The surface covered by the binder, an antibody Fv, consisted mainly of two helical stretches and their adjoining loops on an OsmC family protein from Paenibacillaceae. Nothing was measured in a laboratory: all structures were predicted, and each effect was judged from the computed interface.

Target sequence: MISVLWSNHSYTVNSDNTYEAPAGARQSPMDILCESLGMCIAVSLVRLMGDAGLDSNLLTVEVVPHKAHGGAPRVENMNVSVIFPGALSTEIKEKLLLQASRVCTIGNTLKRGSEITYEIKP

Starting Fv: VH: EVQLVQSGAEVKKPGASVKVSCKASGYTFTDHNIHWVRQAPGQGLEWIGGINPKYGRTVYRRKFQGRVTMTADTSTSTVYMELSSLRSEDTAVYYCARVGEGMELDVWGQGTLVTVSS VL: DVQVTQSPSSLSASVGDRVTITCRSSQSIKNEILSLLLSWYLHKPGKAPQLLIYEASKRASGVPDRFSGSGSGTDFTLTISSLQPEDFATYYCMQNSEYNSTFGQGTKVEIK

Backbone model:
């Protein structure tokens, strides 16, 4: 699980270290993927909340990946959970998350897929 | 029962300051922001600003920036609004109000009349 | 800064009439959340204001169902389906936005 916390005008990212980092790396590729999505949603929510005059301090976004059961190795789905600070109605929270998901480039890319091409450099 | 109880009426001279209190009861004080609203004689409602009592964070309408200070005391569940450099146009009834989950003002204090006269 | 304009400034009506008050915000429609951050209040002389409608269309606890709110974007409406003698008052909308909350100038409803 990756957790992204927005507090005091900065983002803090924590991992439960479910996925082991390769030698010489600080994070596993799975943690980097989850962090990218979590950060994208968090940044989008912070902007949307600020534009609406809502306090976003202590906003938390959690991302849990679920690997495919069979077939090629891939992430089959990713669960994004959001903990909103303060006392906001469920309708406001749902609208915020819907809007954030619509503007999140990483989330849109993961949902639609990207064409990937390879080249070898000298 | 959720209640906001304000301090009593005040009479001030131009240039003075006033500090109005708002004591909350019947809910967890730190779970809701408190806003301040005033109404001058013959005028509509005017929003002044608000405070998050958990963190002491404030927001003030630009018109009042530099003249208003809001504070919270969690040990007494009380919010204070201080308005300085008073003018005759600051004569008004001042209300505190609790902020609900949709940013609405769901519970109001009884109002505090502040009169500024020479 | 956001400006909020109510219409009409005053009206006279009879008991049983349908009354409509509008509120228009000068805000950008860039953020759809703002259409949920509008509330309506009733204010009588000598009393604190009273919440009627929050989140544009939700009635507050204890508010009779003759009061309804509607609208989206920048245009909002408070409707009183059958005006009662106790409904004479001044009505205000309030829009929450970045950096402040703004009240409309008010609509005074007088019973003929």
């Amino acid at each position: 699980m990756i957790s992204v916390l927005w507090s005091n005008h900065s983002y803090t990212v924590n991992s439960d270290n479910t996925y082991e980092a390769p030698a010489g790396a600080r994070q596993s590729p799975m943690d980097i993927l989850c962090e990218s999505l979590g950060m994208c949603i968090a940044v989008s929510l912070v902007r949307l909340m600020g534009d609406a005059g809502l306090d976003s301090n202590l906003l938390t976004v959690e991302v849990v990946p679920h690997k495919a059961h069979g077939g090629a190795p891939r992430v089959e789905n990713m669960n994004v959970s959001v903990i909103f600070p303060g006392a906001l109605s469920t309708e406001i929270k749902e609208k915020l998350l819907l809007q954030a998901s619509r503007v999140c480039t990483i989330g849109n890319t993961l949902k639609r897929g990207s064409e990937i091409t390879y080249e070898i450099k000298p | 029962e959720v209640q906001l109880v304000q301090s009593g009426a005040e009479v001030k001279k131009p240039g003075a300051s006033v500090k109005v209190s708002c004591k909350a009861s019947g809910y967890t004080f730190t779970d809701h922001n408190i806003h301040w609203v005033r109404q001058a004689p013959g005028q509509g409602l005017e929003w002044i600003g608000g405070i998050n009592p958990k963190y002491g964070r404030t927001v003030y309408r630009r018109k009042f920036q530099g003249r208003v200070t809001m504070t919270a005391d969690t040990s007494t569940s009380t919010v204070y609004m201080e308005l300085s450099s008073l003018r005759s146009e600051d004569t008004a009834v001042y209300y505190c109000a609790r902020v609900g989950e949709g940013m609405e003002l769901d519970v109001w204090g009884q109002g505090t009349l502040v009169t500024v006269s020479s | 800064d956001v400006q909020v304009t109510q219409s009409p400034s005053s009206l006279s009506a009879s008991v049983g009439d349908r009354v409509t008050i509008t509120c228009r915000s000068s805000q950008s429609i860039k953020n759809e959340i703002l259409s949920l951050l509008l509330s309506w209040y009733l204010h009588k002389p000598g009393k604190a204001p009273q919440l009627l409608i929050y989140e544009a269309s939700k009635r507050a606890s204890g508010v009779p169902d003759r009061f309804s709110g509607s609208g989206s974007g920048t245009d909002f409406t408070l409707t009183i389906s059958s005006l009662q003698p106790e409904d004479f008052a001044t009505y205000y909308c309030m829009q929450n936005s970045e950096y402040n909350s703004t009240f409309g100038q008010g609509t005074k409803v007088e019973i003929k």

Binder residues are marked HC (heavy chain) or LC (light chain) and numbered sequentially along each chain; unmarked residues belong to the target. Each mutant was made from, and compared with, the best design so far.

Upon HC M103L + LC Y99K, the complex was predicted to form more readily, and both mutations were kept. HC Leu103 preserved the methionine's hydrophobic contact with Leu54. LC Lys99 lay against Gly53, whereas the tyrosine had lacked a stable partner. LC Glu98 left the like-charged Asp51 and hydrogen-bonded to the backbone of Gly53 and Asp55, suggesting a better fit of LC CDR3 along this target loop.

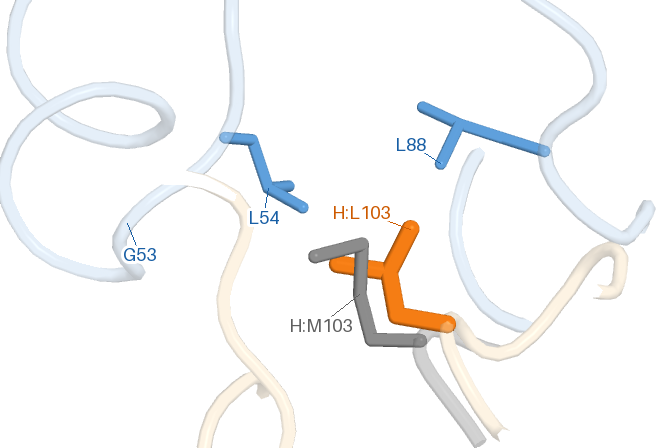
HC M103L, with the old side chain gray, the new one orange, and target Gly53, Leu54 and Leu88 blue. Throughout, dashed lines are the polar contacts of just the one model drawn; the text follows the consensus of the predictions, so the two can differ.

HC N33Y + LC I33V + LC E98Q appeared to improve predicted binding and was carried forward. HC Tyr33 hydrogen-bonded to Asp55, which the shorter asparagine had not engaged. LC Val33 kept Leu96 but traded Ala52 and Lys95 for Ile92. LC Gln98 preserved the backbone bonds while removing a negative charge beside Asp55, and LC Glu32 gained a salt bridge to Arg102. Any of these changes could have contributed.

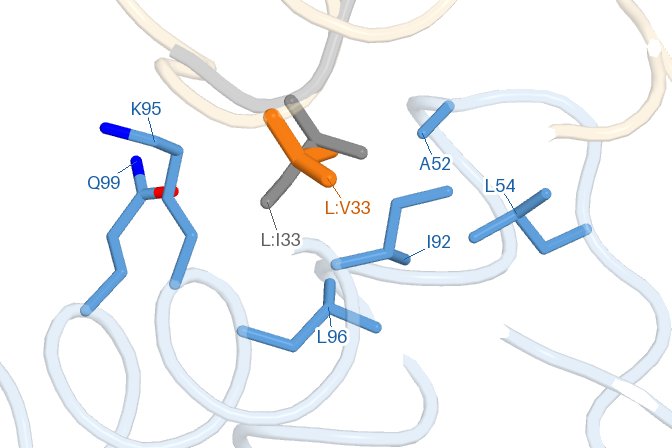
LC I33V among target Ala52, Ile92, Lys95 and Leu96.

The LC S101G mutant showed improved computed binding and became the best design so far. Neither serine nor glycine made a lasting target contact. Elsewhere, LC Val33 gained Lys95 and replaced LC Glu32 in a backbone hydrogen bond to Gln99. The benefit was presumably indirect, perhaps arising from glycine's backbone freedom.

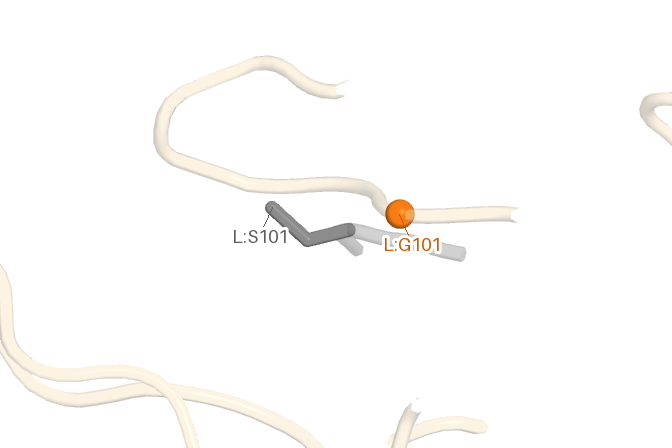
LC S101G, with no target residue near enough to draw.

With HC L103Y + LC E32N + LC K58I, the Fv ranked far below the best design so far in predicted binding and was discarded. It could not be placed reliably on the target. Previously, HC Leu103 had nestled among Leu54, Leu88 and Ile92, where tyrosine may be too bulky. The other mutations removed the charges that paired LC Glu32 with Arg102 and LC Lys58 with Glu91.

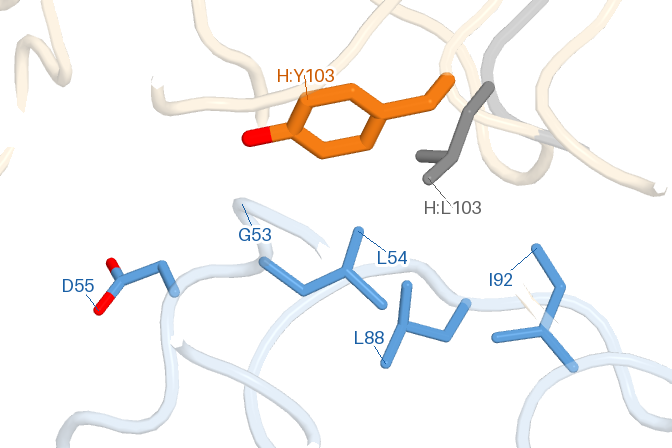
HC L103Y with target Leu54, Leu88 and Ile92.

HC H32W + LC I29P favored binding in the prediction, and both were retained. The larger ring of HC Trp32 rested on Ala87, which histidine had only grazed. LC position 29 had no persistent contact before or after, although proline may have stiffened its loop. Hydrogen bonding to Gln99 shifted from LC Asn31 and LC Val33 to the backbones of LC Lys30 and LC Glu32.

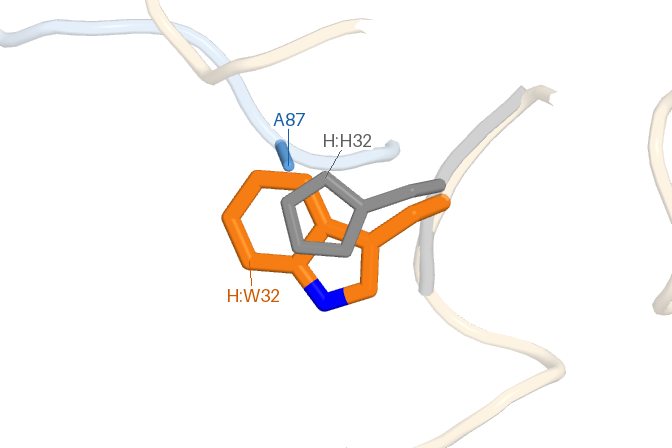
HC H32W beside target Ala87.

With HC E101R + LC Q98E installed, the Fv was expected to be a markedly inferior binder, and neither was kept. HC Arg101 retained Ala87 and the backbone bond to Ser89 but lost Leu88. LC Glu98 made the same contacts as glutamine while restoring a possibly unfavorable charge beside Asp55. These modest differences did not explain the size of the drop.

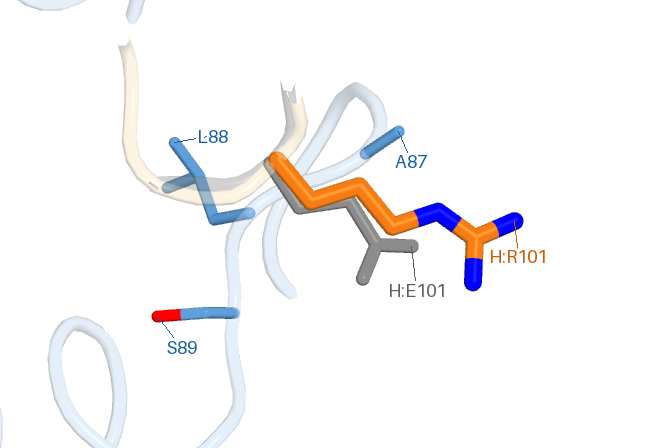
HC E101R with target Ala87, Leu88 and Ser89.

Upon LC L36T + LC E55L, the modelled complex formed much less readily, and the pair was dropped. LC Leu36 had spanned Glu91, Ile92 and Lys95, whereas threonine offered only a hydrogen bond to Lys95. LC Leu55 touched Ile92 and removed a like charge near Glu91, but gave up the hydrogen bond to Ser89. The salt bridge to Arg102 also disappeared. These losses probably outweighed any relief of repulsion.

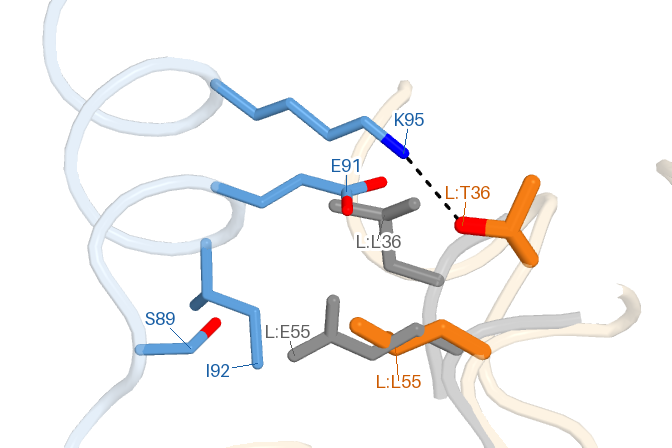
LC L36T + LC E55L with target Ser89, Glu91, Ile92 and Lys95.

LC S35N appeared to impair predicted binding and was not retained. Serine had brushed Lys95, while asparagine found no stable partner. LC Val33 gained Lys95, and LC Ser97 lost its hydrogen bond to the Ala52 backbone. The small serine may support the loop's shape, but the contacts gave no clear cause.

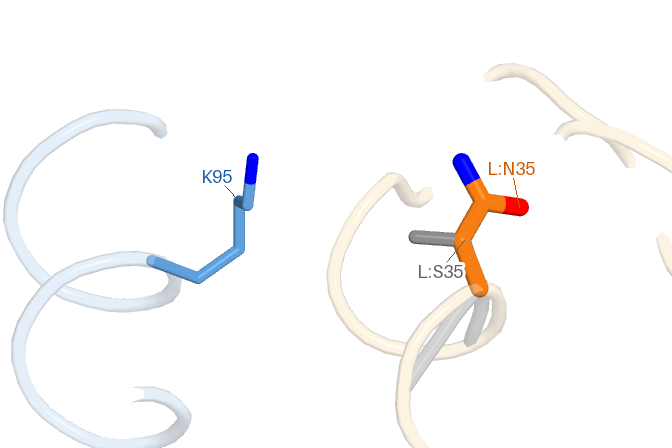
LC S35N near target Lys95.

The HC G102R + LC S35D mutant showed reduced computed binding and was set aside. HC Arg102, like glycine, only skimmed Ser89 and Ile92, and LC Asp35 lost the serine's faint contact with Lys95. LC Val33 and LC Leu37 both left Ile92, suggesting that the larger, charged residues disturbed neighboring hydrophobic packing.

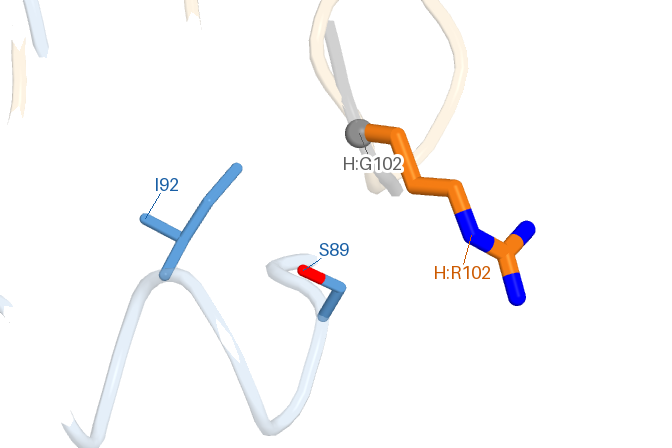
HC G102R near target Ser89 and Ile92.

With LC L34Q, the Fv was predicted to rank below the best design so far, so leucine stayed. Glutamine remained on Ala52 and added a hydrogen bond to the Asp51 backbone, but LC Val33 lost Ile92 and LC Lys30 lost its bond to Gln99. New polar contacts apparently did not compensate for replacing a nonpolar side chain against alanine.

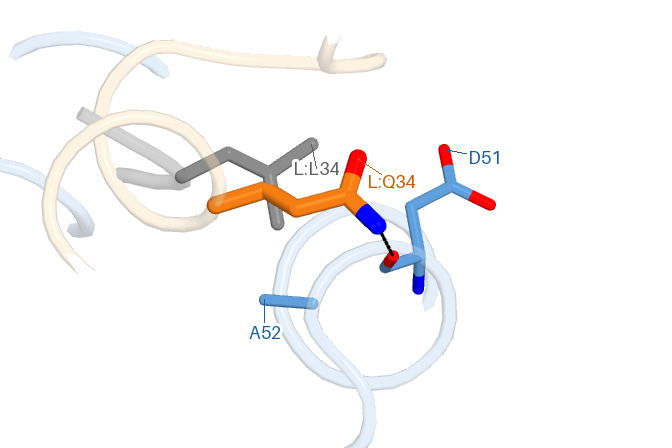
LC L34Q with target Asp51 and Ala52.

HC E101S + LC N31D + LC V33I disfavored modelled binding and was not carried forward. The short HC Ser101 kept Leu88 and the Ser89 backbone bond but no longer covered Ala87. LC Asp31 lost the asparagine's bond to the Leu48 backbone, consistent with losing the amide donor. LC Ile33 spread over Ala52, Lys95, Leu96 and Gln99 but left Ile92. The individual effects could not be separated.

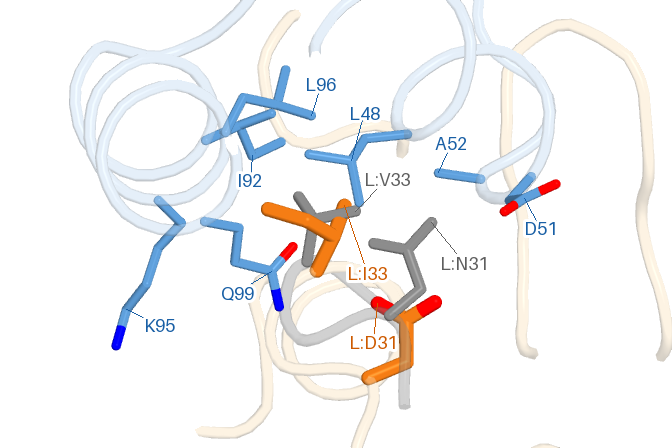
LC N31D + LC V33I with target Leu48, Ala52, Ile92, Leu96 and Gln99.

With LC N31Y + LC L34I installed, the Fv was expected to bind far more weakly and was rejected. LC Tyr31 lay against Leu48 and Asp51, exchanging the Leu48 backbone bond for a hydrogen bond to Asp51. LC Ile34 lost Ala52, while LC Val33 and LC Leu37 lost Ile92. A bulky ring, branching near the backbone, or both may have unseated the loop.

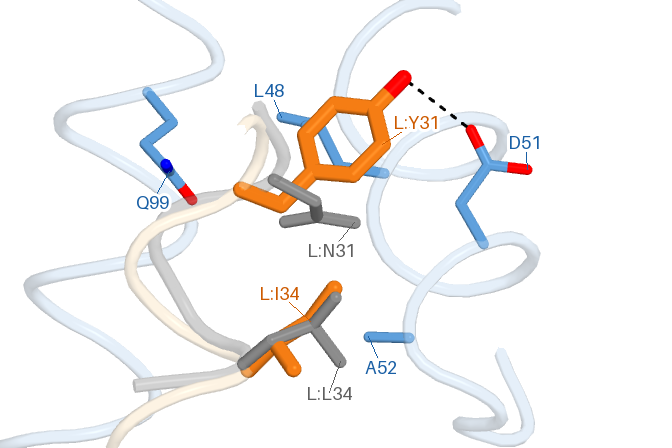
LC N31Y + LC L34I with target Leu48, Asp51, Ala52 and Gln99.

Upon LC E32R + LC L34V, the complex was predicted to form far less readily, and neither was kept. LC Arg32 retained the backbone bond to Gln99 but stopped packing against Lys95 and Gln99, and placed a positive charge beside its former salt-bridge partner, Arg102. LC Val34 still touched Ala52. Repulsion was a plausible cause, although the smaller valine may have contributed.

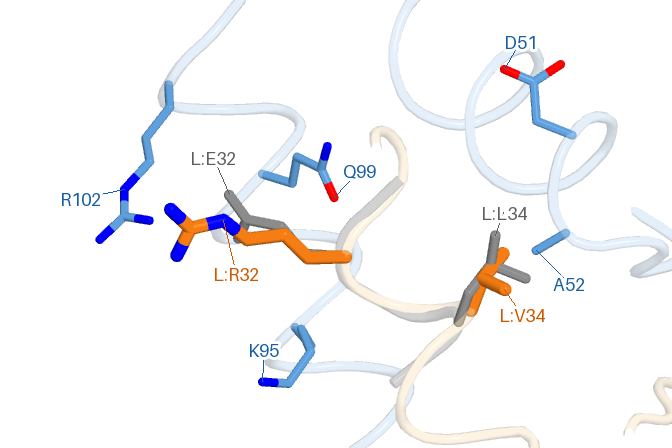
LC E32R + LC L34V with target Ala52, Lys95, Gln99 and Arg102.

HC L103V + LC S97M + LC Q98H appeared to weaken computed binding and was discarded. The shorter HC Val103 reached Leu54 but no longer Ile92. LC Met97 lay on Ala52 and Gly53 but, lacking a hydroxyl, lost the serine's bonds to their backbone. LC His98 kept the glutamine's bonds and added packing against Asp55 and Leu88, apparently without offsetting those losses.

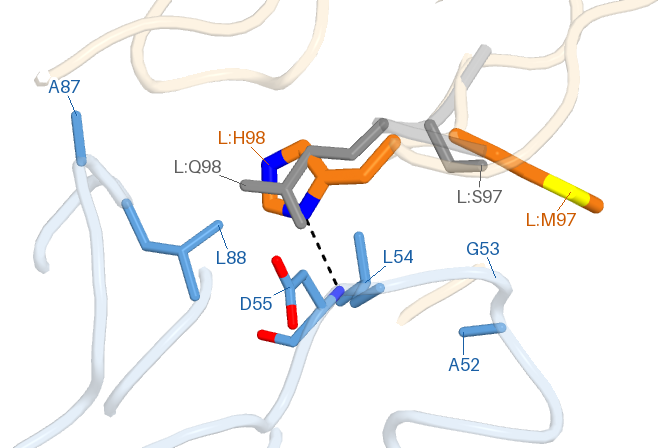
LC S97M + LC Q98H with target Ala52, Gly53, Leu54, Asp55 and Leu88.

The LC L36H + LC Q98R mutant showed greatly reduced predicted binding and was not kept. No dependable binding orientation emerged, leaving the new contacts unknown. Polar histidine may have suited the leucine's site on Glu91, Ile92 and Lys95 poorly, or arginine may have disrupted the pairing that glutamine had made with the Gly53 and Asp55 backbone.

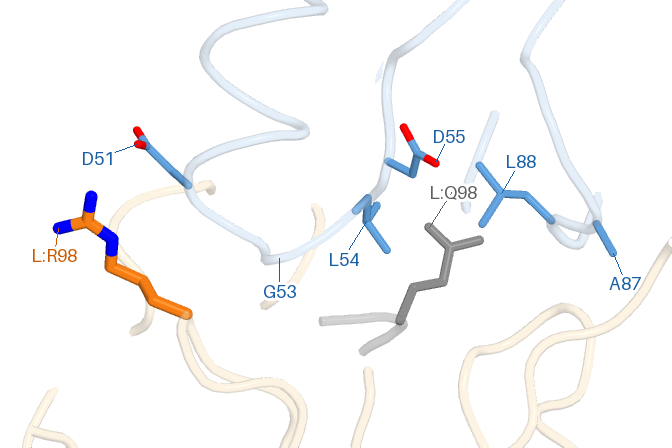
LC Q98R laid onto the earlier design's pose, with target Gly53, Leu54, Asp55 and Leu88.

The best design overall combined HC H32W + N33Y + M103L with LC I29P + I33V + E98Q + Y99K + S101G. Its interface was confidently modelled, and it ranked far above the starting Fv in predicted binding.

Final Fv: VH: EVQLVQSGAEVKKPGASVKVSCKASGYTFTDWYIHWVRQAPGQGLEWIGGINPKYGRTVYRRKFQGRVTMTADTSTSTVYMELSSLRSEDTAVYYCARVGEGLELDVWGQGTLVTVSS VL: DVQVTQSPSSLSASVGDRVTITCRSSQSPKNEVLSLLLSWYLHKPGKAPQLLIYEASKRASGVPDRFSGSGSGTDFTLTISSLQPEDFATYYCMQNSQKNGTFGQGTKVEIK

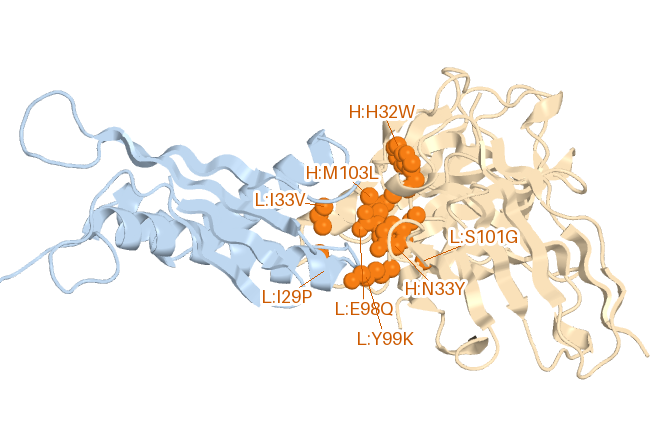
The final complex, with the target pale blue, the binder pale orange and mutated side chains as orange spheres.

The predictions favored aliphatic side chains over the target's Ala52, Leu54, Ile92 and Leu96, supplied by HC Leu103 and by LC Val33, Leu34, Leu36 and Leu37. Around this core, they favored hydrogen bonds to the target backbone from the LC Asn31 amide, LC Ser97, a neutral LC Gln98, LC Lys99 and HC Glu101. Aromatic HC Trp32 and HC Tyr33 met Ala87 and Asp55, LC Glu55 bonded to Ser89, and LC Glu32 and LC Lys58 complemented the charges of Arg102 and Glu91. Most of these preferences were inferred from combined mutations; single mutations supported only glycine over serine at LC 101, serine over asparagine at LC 35, and leucine over glutamine at LC 34. On balance, the predictions argued against polar replacements for the core leucines, a positive charge facing Arg102, and new contacts gained at the cost of backbone hydrogen bonds or coverage of Ile92.